# Side-chain substitutions in a minibinder against an HxsD-like protein

The surface that the binder covered on its target, an HxsD-like protein from Negativicutes, had two neighbouring parts. One was a strand running into a loop rich in leucine, tyrosine and proline. The other was a helix displaying nonpolar side chains among glutamates and asparagines.

Target sequence, possibly a single domain of the protein: MNDSRDVKKSIMREYPQLLYPRSVIEQAVSDYAHICRIDLQTGPQVTICRFYDSRAPLQLTVQEFSNYLIELINKRGTSCLS

Starting minibinder, 86 residues long: SLEELEKFYKELKEIIKSALKFTQGGVRNKEDFIKFLRKAGKKAALKKSNISDEEFDKVFEKVLEEVEEEIEAIFRSGKFRYFEKN

The predicted pose of the binder on its target:
Amino acid sequence: MNDSRDVKKSIMREYPQLLYPRSVIEQAVSDYAHICRIDLQTGPQVTICRFYDSRAPLQLTVQEFSNYLIELINKRGTSCLS
Amino acid sequence: SLEELEKFYKELKEIIKSALKFTQGGVRNKEDFIKFLRKAGKKAALKKSNISDEEFDKVFEKVLEEVEEEIEAIFRSGKFRYFEKN
């Protein structure tokens, strides 16, 4: 019963792997572990993230997470070159 | 080839429109978002065809002009940062 309530208050986002590398998503999930719970389901073309149990408003958490992915992607490319 | 370039143009448009769709809720930094789109587009170019950097840049800039207003809307929505990461 508690698991059913958690699922009802979740947000799901799909991240195409062409745009968002899986390794970057995994890093972001780890970095967000103290803020919310994120369940990953990865396929060959899309990574699906389910967000729930957030310390902050869930919609805002998902927006911040998506922006954090962009920051990681941009930084990672630069960092790897140096 | 013109056929490959036209196909890539259509694919790049779909990739960028998809990124705009999945970036619901805004983007805090327009320059970072454009950099992200460029990296994603170049990745697609490397996987799909023999698109030169010059050809890619021309197609990419054209697509950006087509979606400029959508990007501005996403940027305005994303200025708020709720969590501190450091």

All structures here were computed, and every effect on binding was judged from a model's assessment of the predicted interface, with nothing measured. A script chose the substitutions and applied them to the running best, initially the starting binder.

## D to E at position 53

The binder's D53, in helix 3, had no steady contact with the target. Lengthening it to glutamate put the design behind in the prediction.

E53 found no partner either, while binder A19 lost its contact with target L19, and binder Y82 left target A56 and P57. The contacts did not reveal how so remote a change caused this.

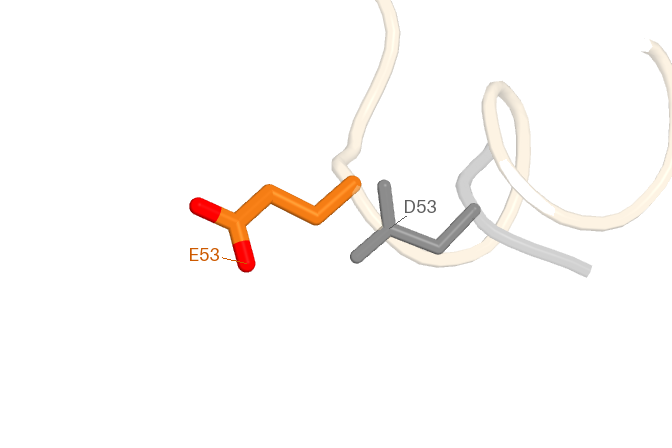
D to E at position 53, with the old side chain gray and the new one orange; target residues, otherwise blue, are too distant to appear. These views use one predicted model apiece and draw its polar contacts as dashes; the discussion ignores those that don't recur across predictions.

## R to D at position 28

From the loop after helix 1, binder R28 formed salt bridges with target E64 and E71, and met target N67 through packing and a backbone hydrogen bond. With aspartate there, the design came out behind in the prediction.

D28 only grazed target N67, and binder G26 lost its backbone hydrogen bond to that residue. Reversing the charge near two glutamates probably turned attraction into repulsion.

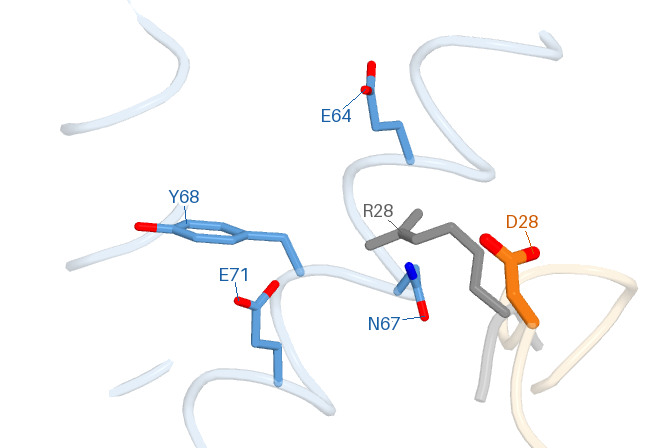
R to D at position 28, with target E64, N67, Y68 and E71.

## T to Q at position 23

Binder T23, in helix 1, made only glancing contact with target Y20. The glutamine design came out ahead in the prediction and became the running best.

Q23 hydrogen-bonded to target Y20 and rested against target I70. Its extra length likely brought the amide within reach of the tyrosine while covering nonpolar surface. Glutamine also generally suits a helix better than threonine does.

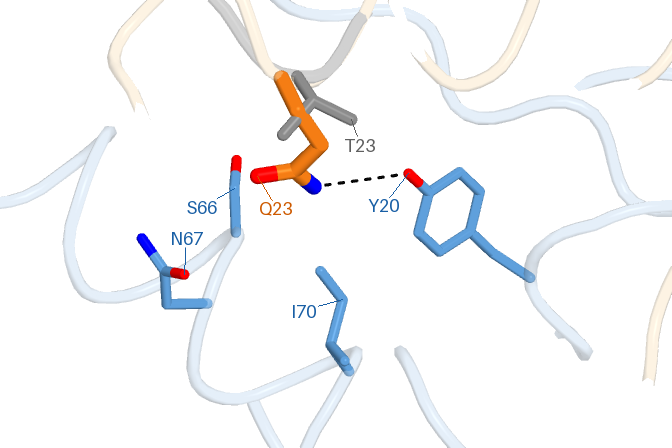
T to Q at position 23, with target Y20, S66, N67 and I70.

## R to P at position 81

At the end of helix 3, binder R81 lay against target E64. Proline left the prediction about level, and the running best stayed.

P81 merely brushed target L60 and E64. Binder F80 moved from target L60 to Q63 and N67, while binder R28 lost its salt bridge to target E71 and binder K39 its hydrogen bond to target N74. Gains and losses may have cancelled.

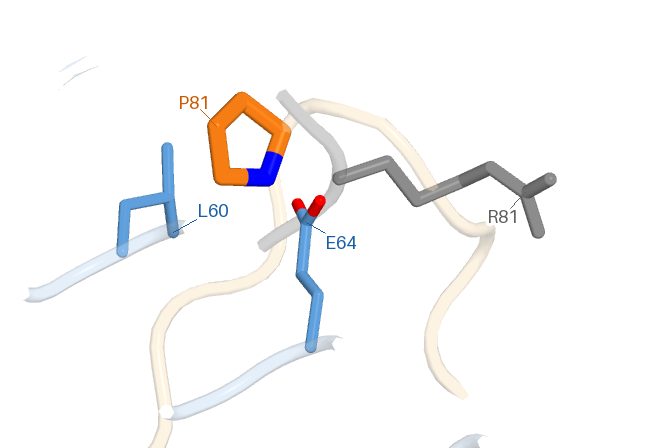
R to P at position 81, with target L60 and E64.

## F to W at position 36

Binder F36, in helix 2, sat among target L19, Y20, I70 and I73, with a backbone hydrogen bond to target N74. The prediction placed the tryptophan design behind the running best.

W36 kept those partners and added a hydrogen bond to the backbone of target L19. Elsewhere, the binder gained contacts with target R13 and L19 but lost others with L60, Q63 and E64. The larger ring may have nudged the binder away from that end of the target helix.

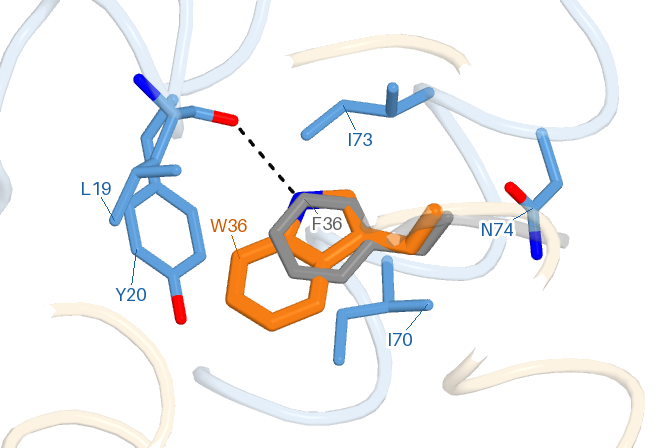
F to W at position 36, with target L19, Y20, I70, I73 and N74.

## F to R at position 36

The same binder phenylalanine, bridging the target's loop and helix, was changed to arginine. This design fell far behind in the prediction.

The model could not place the binder with confidence, so no new contacts could be trusted. A plausible cause was the cost of burying a charge among mostly nonpolar side chains.

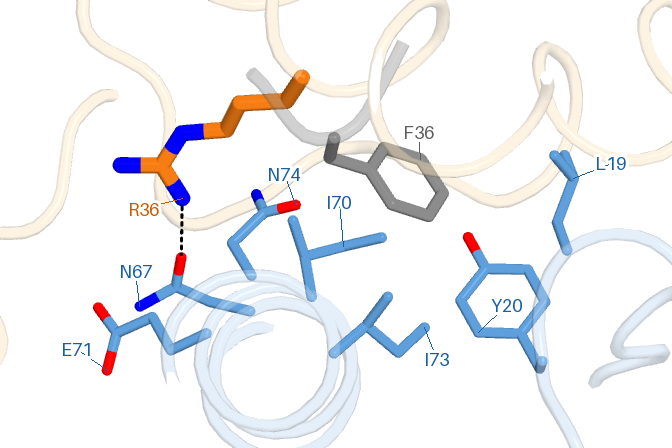
F to R at position 36, with target residues including L19, Y20, I70 and I73.

## K to N at position 35 and Y to S at position 82

Binder K35, in helix 2, leaned on target N74, and binder Y82, in the tail after helix 3, touched target A56 and L60. Changed together to asparagine and serine, they gave a design that came out behind in the prediction.

N35 hydrogen-bonded to target N74, but S82 had no steady partner. Binder F36 lost its backbone hydrogen bond and R81 its contact with target E64, although packing around target L19 increased. Removing the tail's ring may have been the cost, but neither substitution was tested alone.

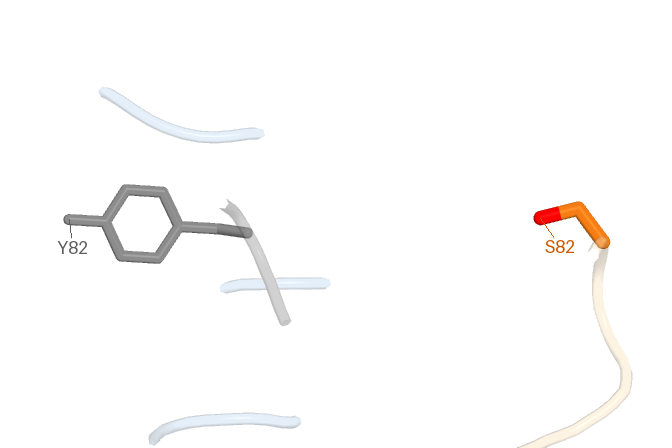
Y to S at position 82, with the old binder laid onto the new pose and no target residue near enough to draw.

## F to M at position 36

Methionine replaced the binder ring that contacted target L19, Y20, I70 and I73. In the prediction, the design came out far behind.

M36 still reached target Y20, I70 and I73, but lost L19 and the backbone hydrogen bond to N74. Binder F33 also parted from target I70, and binder R81 from target E64. Being nonpolar was apparently insufficient, perhaps because a slender, flexible chain fitted the site less well than a flat ring.

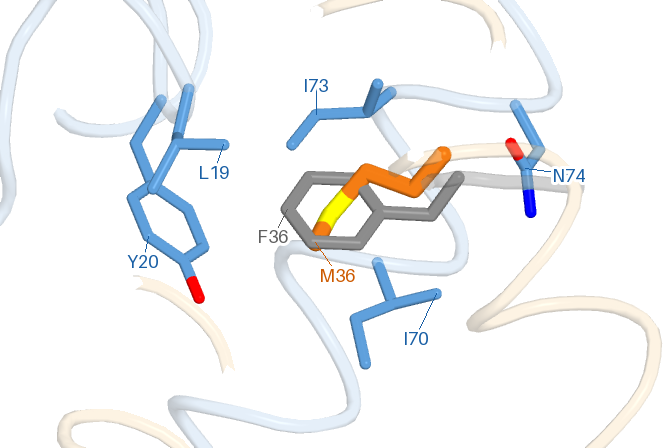
F to M at position 36, with target L19, Y20, I70, I73 and N74.

## K to Y at position 43 and R to L at position 81

Binder K43, in helix 2, lay along target L18, while binder R81 touched target E64. The design with tyrosine and leucine trailed the running best in the prediction.

Y43 contacted target L18 and L81. The binder's own L81 met target L60 and made a backbone hydrogen bond with target E64. Losses elsewhere, including binder R28's salt bridge to target E71 and binder G25's backbone hydrogen bond to target Q63, may have outweighed the added packing. Either substitution could have been responsible.

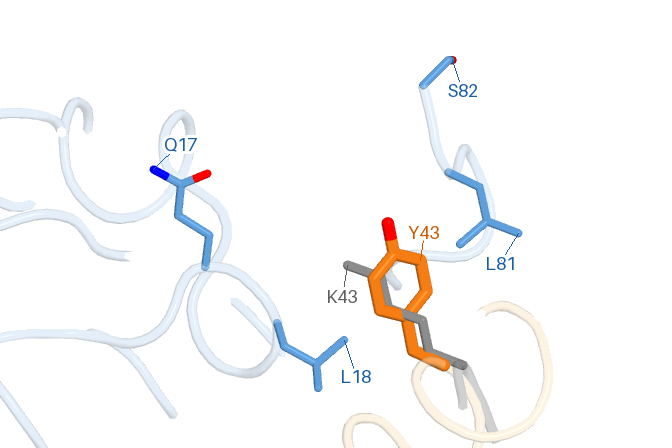
K to Y at position 43, with target Q17, L18, L81 and S82.

## Y to F at position 82

This substitution removed the hydroxyl from binder Y82, which rested on target A56 and L60. The prediction was roughly a tie, and tyrosine was retained.

F82 lay against target L60, Q63 and E64, while binder F80 and R81 gave up contacts in the same area. The hydroxyl seemed dispensable.

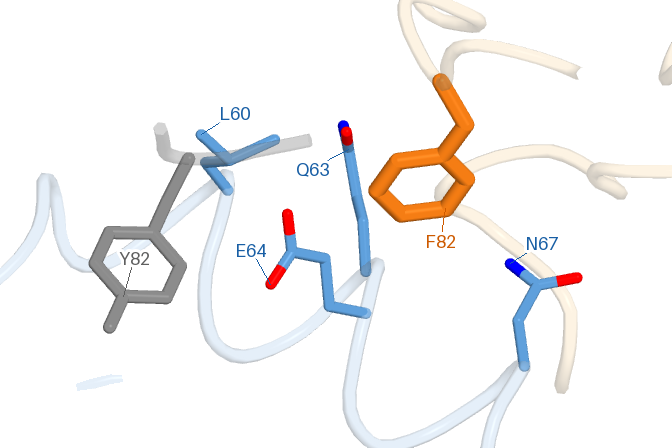
Y to F at position 82, with the old binder laid onto the new pose beside target L60, Q63, E64 and N67.

## S to Q at position 18 and F to L at position 22

In helix 1, binder S18 scarcely reached target P16 and L19, and binder F22 covered target E14 and P16. Glutamine and leucine together moved the design ahead in the prediction, and both joined Q23 in the running best.

Q18 now sat against target P16, and L22 against target R13, Y15 and Y20. Binder I15 and A40 gained contact with target L19, although binder F36 lost its backbone hydrogen bond and F80 left target L60. The pair may have fitted the strand and loop more closely, but their contributions could not be separated.

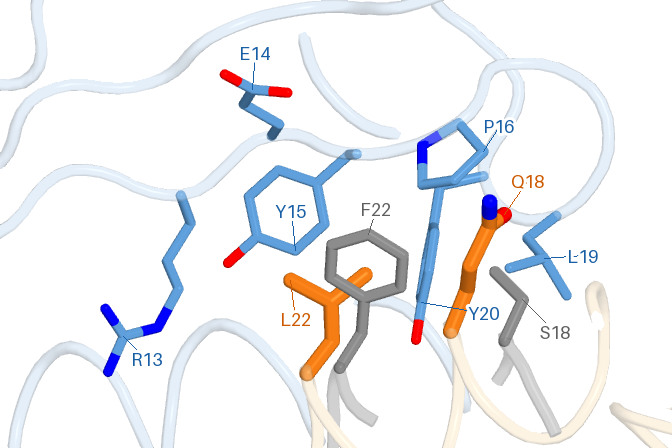
S to Q at position 18 and F to L at position 22, with target R13, E14, Y15, P16, L19 and Y20.

## F to P at position 36

In the updated running best, binder F36 still touched target L19, Y20, I70 and I73. Proline set the design behind in the prediction.

P36 reached only target I73. Binder I15 and A19 lost target L19, though binder L37 picked it up. Proline is small and lacks the backbone NH used in helical hydrogen bonds, so it probably underfilled the site and may have distorted helix 2.

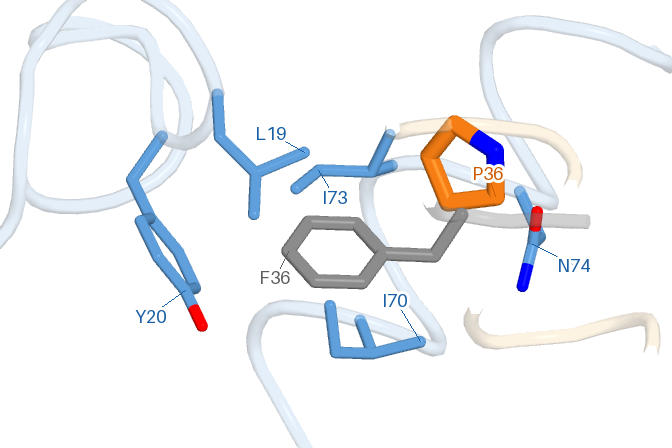
F to P at position 36, with target L19, Y20, I70, I73 and N74.

## A to L at position 44

Binder A44, in helix 2, touched target L18. With leucine in its place, the design came out ahead in the prediction and was carried forward.

L44 had the same partner, while binder G26 and R28 lost their backbone hydrogen bonds to target N67. The larger side chain may have buried target L18 more fully, though the contacts alone did not explain the gain.

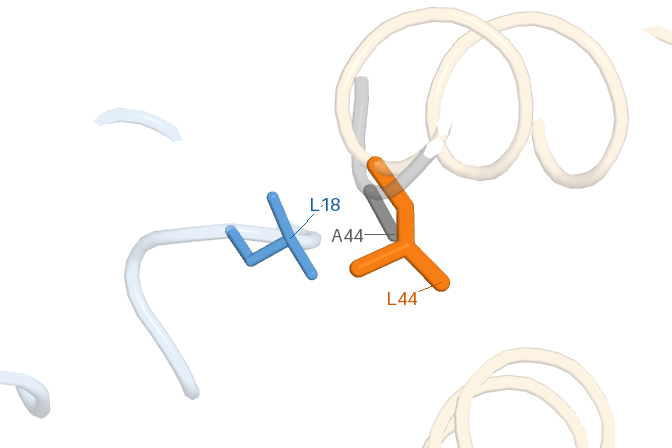
A to L at position 44, with target L18.

## L to F at position 22 and F to L at position 33

Binder L22 contacted target R13, Y15 and Y20, and binder F33, in helix 2, lay on target I70. Swapping their identities left the design far behind in the prediction.

F22 touched target R13, E14, P16 and Y20 and made a backbone hydrogen bond with target S66, whereas L33 hardly reached target I70. Uncovering that isoleucine was a plausible cost, but the design also undid part of an earlier favorable pair, so the cause remained open.

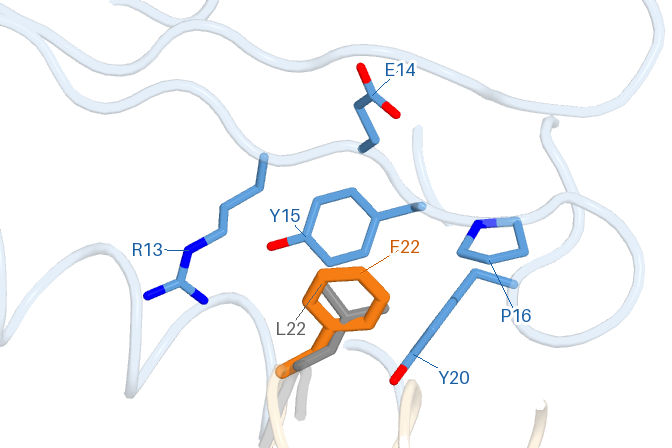
L to F at position 22, with target R13, E14, Y15, P16 and Y20.

## K to R at position 39

From helix 2, binder K39 hydrogen-bonded to the backbone of target I73 and N74 and touched target G77. Arginine came out about even in the prediction and was not adopted.

R39 lay against target I73 without those hydrogen bonds, and binder V27 gained contact with target I70. The new packing may have compensated, and either positive side chain could suit the partial negative charge at a helix's C-terminal end.

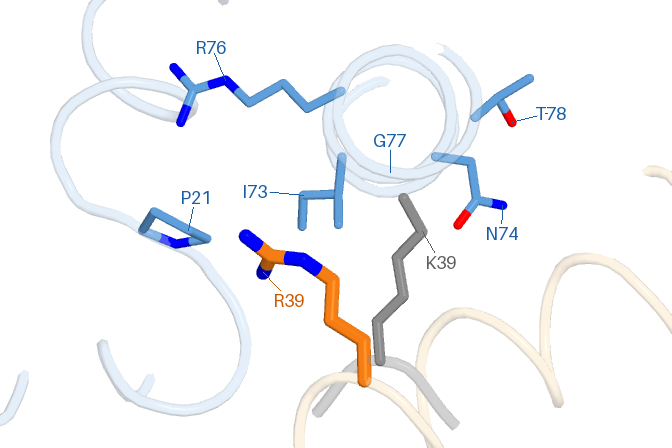
K to R at position 39, with target P21, I73, N74, R76, G77 and T78.

## D to L at position 32 and A to V at position 40

In helix 2, binder D32 made a backbone hydrogen bond with target N74, and binder A40 touched target L19. The prediction put the design with leucine and valine behind the running best.

Both positions kept their contacts and binder G26 regained its bond to target N67, but binder L44 lost target L18. Branched valine may have crowded the target loop, although its effect was not isolated.

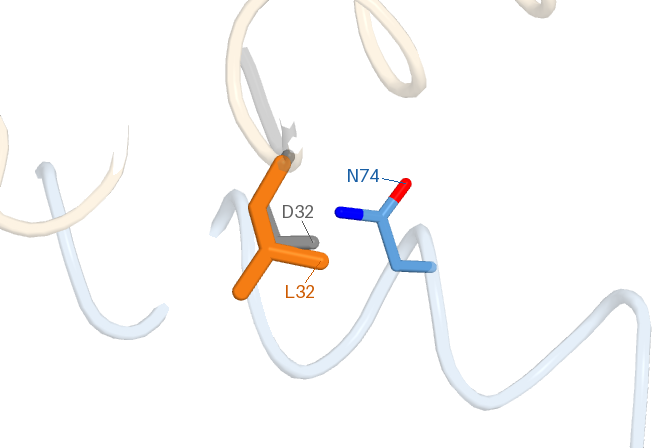
D to L at position 32, with target N74.

## K to M at position 43 and Y to N at position 82

Binder K43 now both lay along target L18 and hydrogen-bonded to its backbone, while binder Y82 rested on target L60. With methionine and asparagine, the design came out behind in the prediction.

M43 kept the packing but could not donate the hydrogen bond, and N82 made no lasting contact. Either loss might explain the result, which came despite a restored bond between binder G26 and target N67.

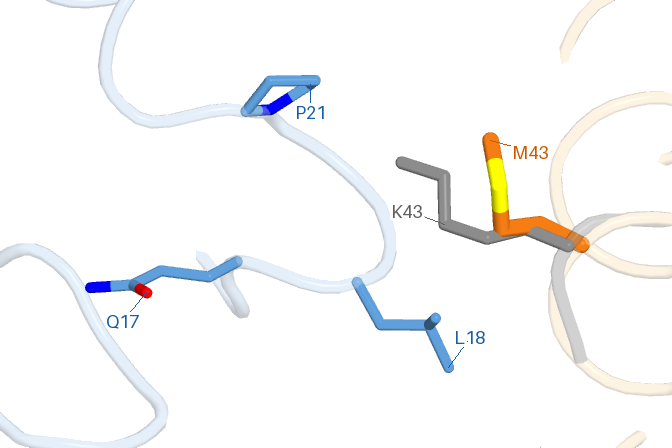
K to M at position 43, with target Q17, L18 and P21.

## The overall best design

The best design combined S to Q at position 18, F to L at position 22, T to Q at position 23 and A to L at position 44. It came out far ahead of the starting binder in the prediction, with a confidently modelled interface.

Final sequence: SLEELEKFYKELKEIIKQALKLQQGGVRNKEDFIKFLRKAGKKLALKKSNISDEEFDKVFEKVLEEVEEEIEAIFRSGKFRYFEKN

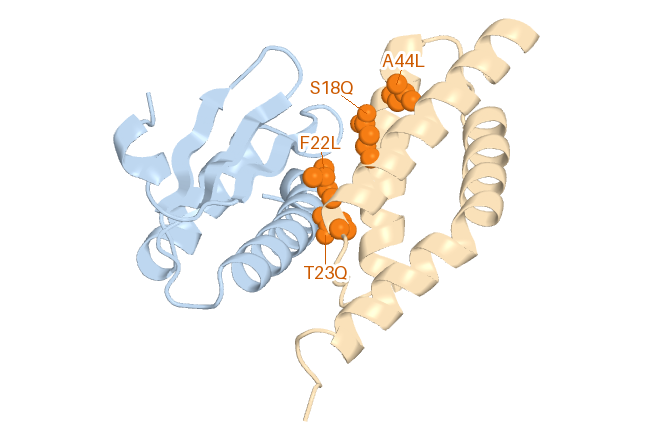
The whole final complex, with the target pale blue, the binder pale orange and the side chains that differ from the start as orange spheres.

## What the predictions favored

The predictions favored nonpolar cover for target L18, L19, Y20, I70 and I73. Binder F36 was central, and tryptophan, proline and especially methionine and arginine were poorer there. Binder I15, A19, F33 and A40 extended this cover, and leucine was preferred to alanine at position 44. In helix 1, the predictions favored glutamine at position 23, which hydrogen-bonded to target Y20, and the pairing of binder Q18 and L22 against the target strand.

At the rim, binder D32, K39 and K43 supplied hydrogen bonds, and position 39 accepted either lysine or arginine. Position 82 accepted tyrosine or phenylalanine, whereas designs with small polar residues there fell behind, as did those changing position 32, 33, 40 or 43, though always alongside another substitution. The predictions also argued against glutamate at position 53, for unclear reasons, and against aspartate at position 28 beside the target's glutamates, even though binder R28 was not among the final design's main contacts.